Student: A tryptophan sits on one helix of this site, among several lysines. The target is a contact-dependent growth inhibition system immunity protein from Maribacter, and the binder is an 81-residue minibinder.

Target: MKKSIGTYQLGEIIIIHPKKGTESVAVLAEPIYQLNIKESPSKIGSIIRRCIEAYIDGDERYDKEKWKKVNDPLVKLTGLKNSNEFFKNVLNPQVVLINGVIHFCPRENHGIKKGFKKTDYPNIELDYSNATDEDLGNALLKALELSSIK

Starting binder: MLTKEFNEEELTDDEADELLFKVANIIGDYRKEYNDDSAQLYGDPDFSDEELQEIYKEIKKQGASTLKEQAKAILKVLESQ

Predicted complex (target, then binder):
């Protein structure tokens, strides 16, 4: 059982959103939450948990046009020119729940052409059923701290 | 199925979009034919050009010509990220 969410930091803003399954990949789902980086770990963690719990399985096949638009809500939310401007400027740790363990994976942003790459830091892993909201929030904040824009 | 040849060194934006679409379809077809929900990609659908190129190179390296072979090559690359 795999559930994923989107997590980003753009400047002093943290963005967290659920995902929904398609036939091939999990894609952005609404609502998109925007928090200040100074928000309490417990509040951040409650939003992480809400987004994990909002994951919806699905098997829709997207056509090429729908694929191009999946991240448009992030662009609209931030007011940036396009998705490339968003993705080149964010920290974007990967967050996924796999078989009761939630993984927070720090990543290096190498720009649009090279994409996001794993760091040498180990993933932060928590037993999801025992993790508090504070634990989840602290894990994301640590993963963001270990992430970078190159 | 991935049968078109792509530039291994640099993808145009259109080539990257086409390759992404084909990769998504290969995974979707594989999950449907083999009833394998575990193969769903849980990452962002915005695969980088480098990831797409690595997928293409892995498919060629393995001589992957069947749906199953191509899906396994894709998953191998993505799981190594």

Tutor: That tryptophan is the target's Trp67, which starts out against the binder's first helix. All the structures and binding effects we discuss are predicted by computation, and none is measured.

Student: What does F21V do in that first helix?

Tutor: Its predicted effect is positive, so it becomes the current lead. Phe21 lies against the target's Asp63, Lys64 and Trp67, whereas valine touches only Lys64. The binder's Asp17, Leu20 and Asn25 now reach the target's Lys64, Trp67 and Arg61, respectively. Removing the ring may let the helix settle more evenly.

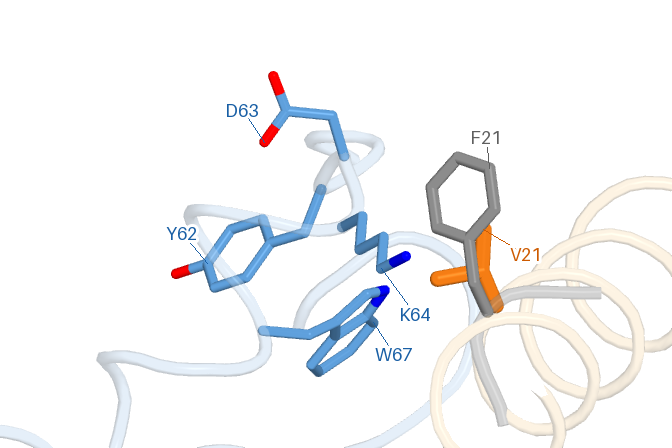
F21V near the target's Tyr62, Asp63, Lys64 and Trp67, with the old side chain gray, the new one orange and target residues blue. The close-ups each come from a single predicted structure, whose polar contacts are dashed; the description keeps to bonds found in a majority of the models.

Student: And N25R, one turn along?

Tutor: It ranks far lower than the current lead. The binder's Asn25 rests on the target's Arg61 and hydrogen-bonds to it through the backbone. With arginine there, no reliable complex is predicted. A long, positive side chain beside Arg61 could be both crowded and repelled.

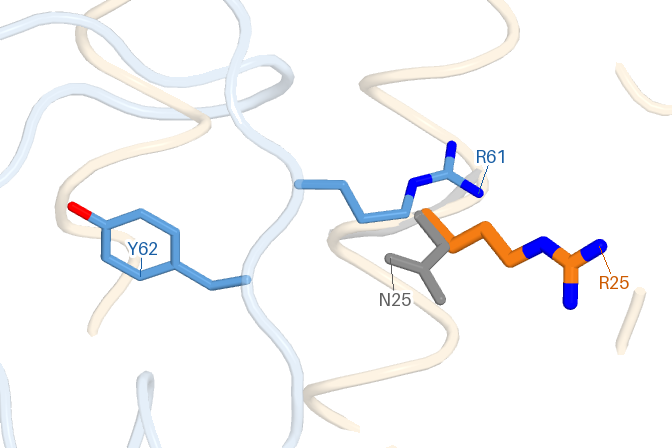
N25R laid onto the earlier design's pose, near the target's Arg61 and Tyr62.

Student: What about A24L, next door?

Tutor: This mutant is superior by the score and takes over as the current lead. Alanine touches only the target's Trp67, while leucine also reaches its Ser24 and Val25, probably filling spare room with nonpolar surface. The binder's Leu20 leaves Trp67, and its Asp17 gains a salt bridge to the target's Lys68.

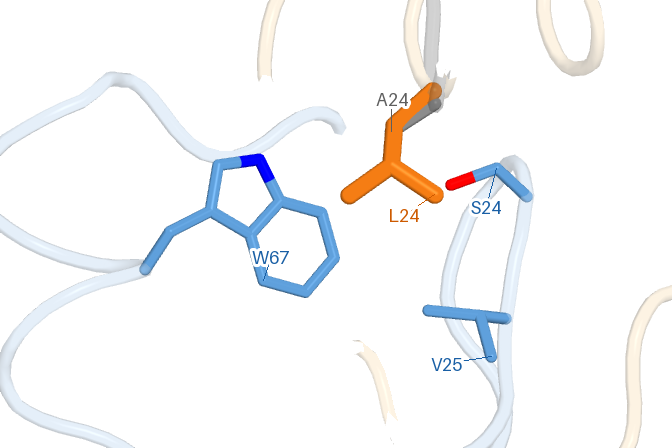
A24L with the target's Ser24, Val25 and Trp67.

Student: How does P45E fare, in the loop after the second helix?

Tutor: It is computed to be unfavorable, and the current lead keeps proline. Pro45 nestles against the target's Val25 and Trp67. Glutamate lies instead against Phe87 and Phe116 and forms a salt bridge with Arg107. In this pose, the new contacts apparently do not repay the loss of the old ones.

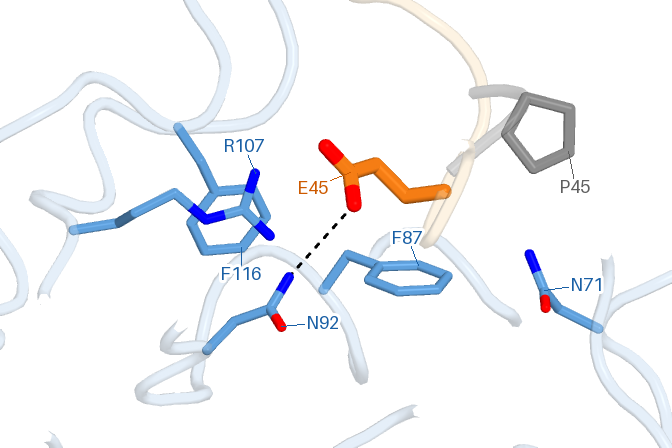
P45E near the target's Asn71, Phe87, Asn92, Arg107 and Phe116, with the old binder laid onto the new pose.

Student: Does Q81N, at the binder's C-terminus, matter?

Tutor: The ranking is essentially unchanged, and Gln81 stays. Both amides only graze the target's Lys118, so shortening the side chain has little to alter.

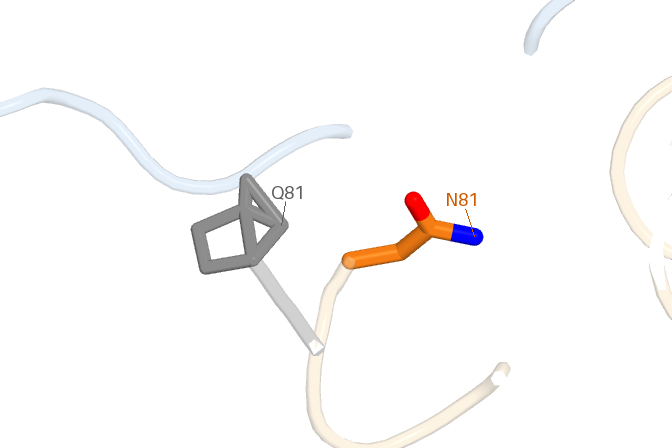
Q81N, with the old binder laid onto the new pose and no target residue close enough to draw.

Student: Back in the first helix, what happens with D17K?

Tutor: The predicted effect is strongly negative. Asp17 lies against the target's Lys64 and pairs with Lys68, and the mutant has no dependable binding pose. Reversing the charge likely turns attraction to those lysines into repulsion.

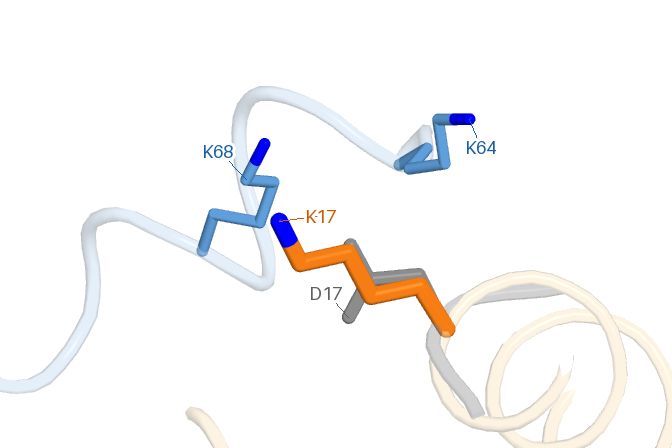
D17K laid onto the earlier design's pose, near the target's Lys64 and Lys68.

Student: And L41I, in the second helix?

Tutor: It ranks about level with the current lead, which keeps leucine. Leu41 packs against the target's Val25 and makes backbone-to-backbone hydrogen bonds with Ser24 and Ala26. Isoleucine loses those bonds but preserves the packing, suggesting that the nonpolar contact matters more here.

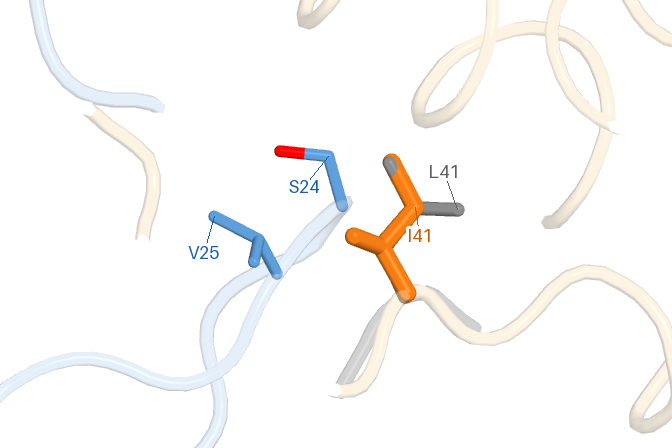
L41I with the target's Ser24 and Val25.

Student: What does N25S give?

Tutor: A mutant that is far inferior by the score. No trustworthy pose emerges to replace the one with Asn25 against the target's Arg61. Serine is small and neutral, so bulk and charge cannot explain both substitutions here. Asparagine's particular length and amide group may be what fits.

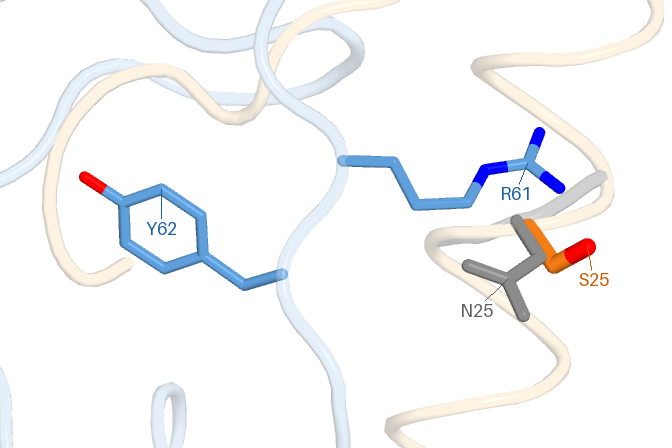
N25S laid onto the earlier design's pose, near the target's Arg61 and Tyr62.

Student: How about G28H, further along the first helix?

Tutor: It is computed to be highly unfavorable. Gly28 just brushes the target's Glu23, Ser24 and Arg61, and with histidine the complex cannot be placed with confidence. The helix may pass too close to the target to admit a ring.

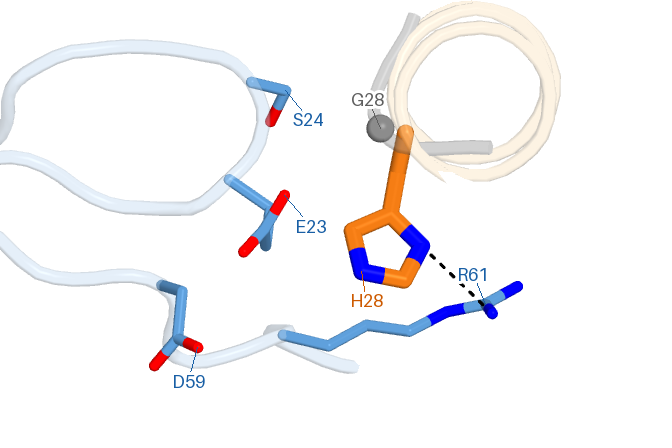
G28H near the target's Glu23, Ser24, Asp59 and Arg61.

Student: What comes of E51T, in the third helix?

Tutor: It ranks higher and joins F21V/A24L in the current lead. Glu51 has no lasting contact with the target, whereas threonine's hydroxyl hydrogen-bonds to Lys117. The binder's loop adjusts too: the Asp44 backbone bonds to the target's Gln94 and Arg107, and Asp46 meets its Gly115. Hydrogen bonds to the target's Lys2, Lys19 and Tyr55 disappear, so the gain may reflect the whole rearrangement.

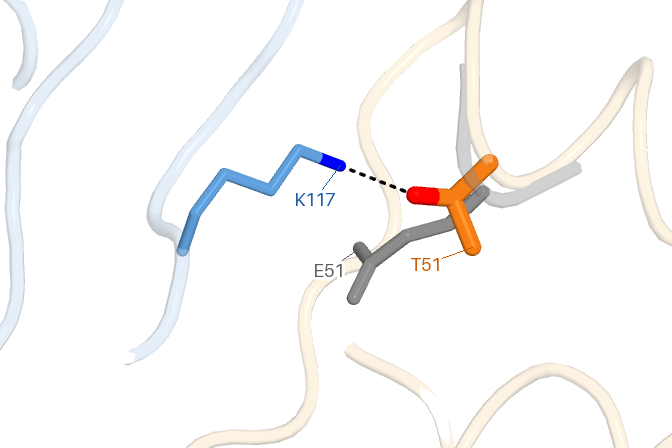
E51T with the target's Lys117.

Student: And V21Y?

Tutor: The predicted effect is negative, so valine stays. Tyrosine spreads beyond the target's Lys64 to Asp63 and Trp67, as phenylalanine does, and the binder's Asp17 loses its packing against Lys64. Both rings touch more residues than valine yet rank lower, which suggests that their bulk hinders neighboring contacts.

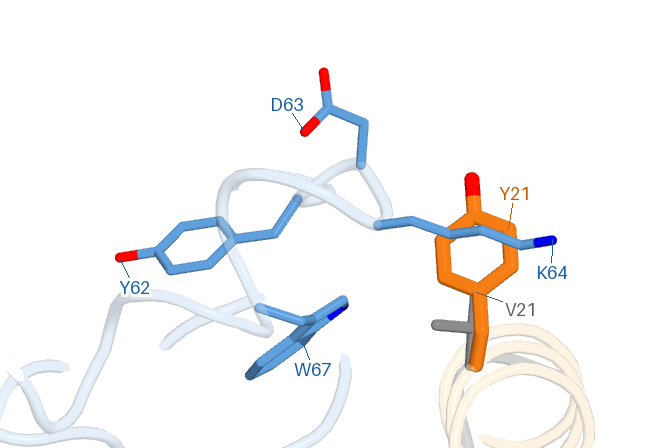
V21Y with the target's Tyr62, Asp63, Lys64 and Trp67.

Student: Where does L41M land?

Tutor: It ranks lower than the current lead. Methionine touches the target's Lys2, giving up leucine's packing on Val25 and backbone bonds to Ser24 and Ala26. The binder's Asp44 also loses its bonds to the target's Gln94 and Arg107. Being nonpolar seems insufficient, and the branched shape shared by leucine and isoleucine may help seat this segment.

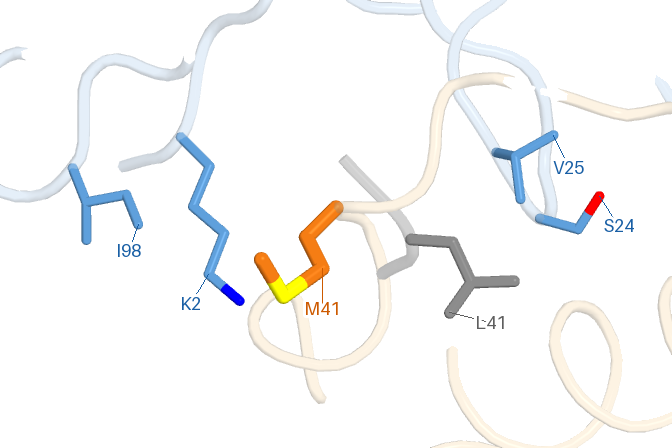
L41M with the target's Lys2, Ser24, Val25 and Ile98.

Student: And L41D, at the same position?

Tutor: That mutant is inferior by the score. Aspartate also trades leucine's contacts for the target's Lys2, without forming a salt bridge, and the binder's loop loses backbone bonds to the target's Lys19 and Arg107. A short, charged group is presumably a poor substitute for leucine against Val25.

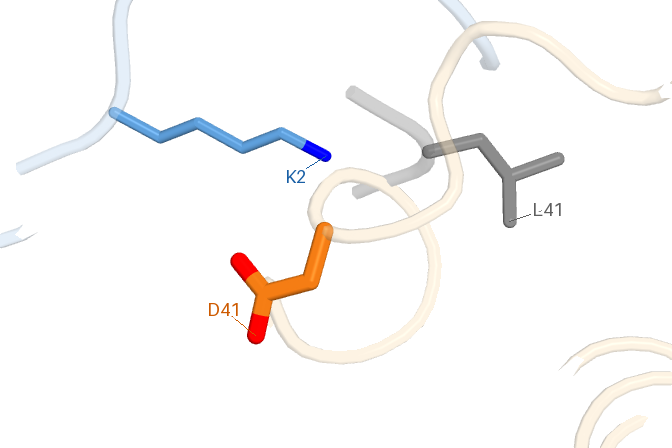
L41D near the target's Lys2, with the old binder laid onto the new pose.

Student: What does P45E do now that Thr51 is present?

Tutor: Here it is computed to be favorable, and it enters the current lead. Proline's contact with the target's Val25 gives way to a glutamate that pairs with Lys19 and lies against Phe87. The pose shifts: the binder's Asp13 forms a salt bridge with the target's Lys113, and its Arg31 bonds to the target's Asp57 and Gly58 backbone. In exchange, the binder's Asp44 loses its salt bridge to Lys19, and Leu41 its backbone bond to Ala26.

The two P45E mutants differ only by E51T. That mutation may prepare the loop for a different placement, and proline has no Trp67 contact to lose this time.

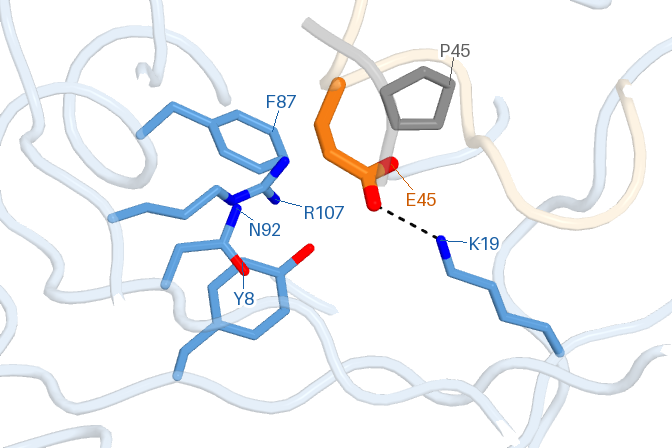
P45E near the target's Tyr8, Lys19, Phe87, Asn92 and Arg107, with the old binder laid onto the new pose.

Student: What about E50D, in the third helix?

Tutor: Its predicted effect is negative, so Glu50 stays. Both acids bond backbone to backbone with the target's Lys113 and touch Lys114, but only glutamate forms a salt bridge with Lys117. Aspartate is one carbon shorter and probably cannot reach. The binder's Asp13, Arg31 and Gln40 also lose polar contacts.

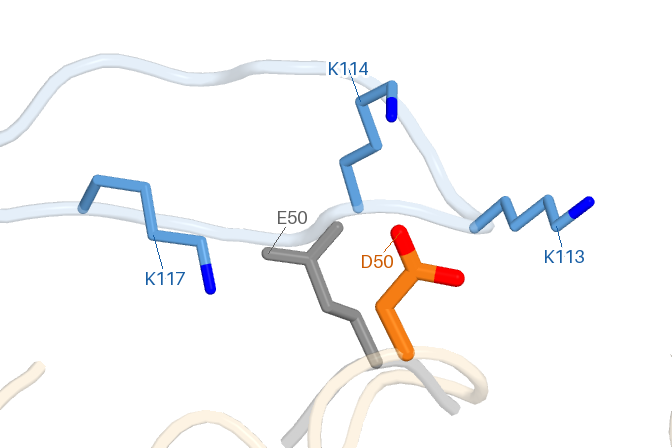
E50D with the target's Lys113, Lys114 and Lys117.

Student: And D49R beside it?

Tutor: It is roughly even by the score, and Asp49 is retained. Arginine keeps the backbone bond and packing with the target's Lys113, although that lysine loses its salt bridges to the binder's Asp49 and Asp13. Those charge pairs may contribute little, perhaps because they are exposed to water.

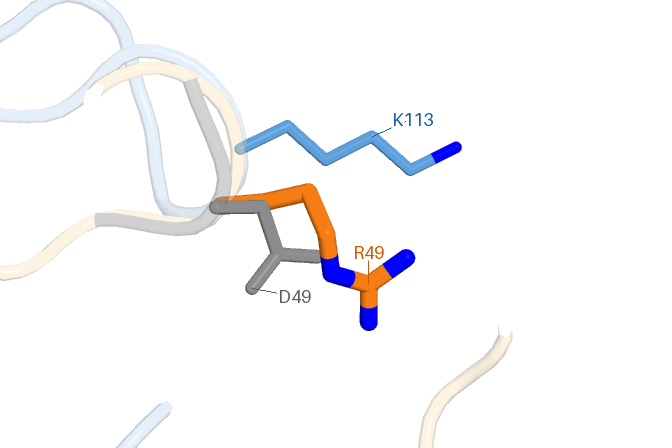
D49R with the target's Lys113.

Student: Which design is best overall?

Tutor: F21V/A24L/P45E/E51T, which ranks far higher than the starting binder and has a confidently predicted interface.

Final binder: MLTKEFNEEELTDDEADELLVKVLNIIGDYRKEYNDDSAQLYGDEDFSDETLQEIYKEIKKQGASTLKEQAKAILKVLESQ

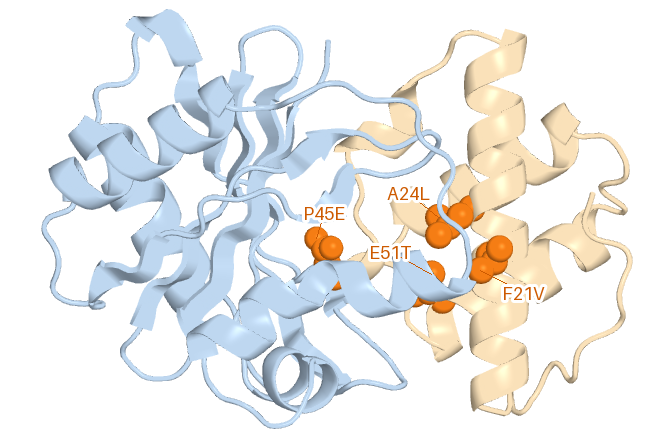
The whole final complex, with the target pale blue, the binder pale orange and side chains that differ from the start as orange spheres.

Student: So what does this target want from a binder?

Tutor: Along the binder's first helix, the predictions favor an acid at 17 for the target's Lys64 and Lys68, a compact valine at 21, and leucine at 24 against the target's Ser24, Val25 and Trp67. They also favor keeping Asn25 and Gly28 near the target's Arg61.

Binder position 41 does best with leucine or isoleucine; in the final pose, leucine has moved to the target's Lys2, Val96 and Ile98. Glutamate at 45 pairs with the target's Lys19, but is favored only alongside Thr51, even though threonine's own bond to Lys117 is absent from the final pose. Binder residues 49 and 50 hold the target's Lys113 through their backbones, and 50 needs glutamate's reach to Lys117. Positions 49 and 81 tolerate the substitutions tried.

The predictions argue against lysine at binder position 17, aromatic rings at 21, arginine or serine at 25, histidine at 28, methionine or aspartate at 41, and a shorter acid at 50.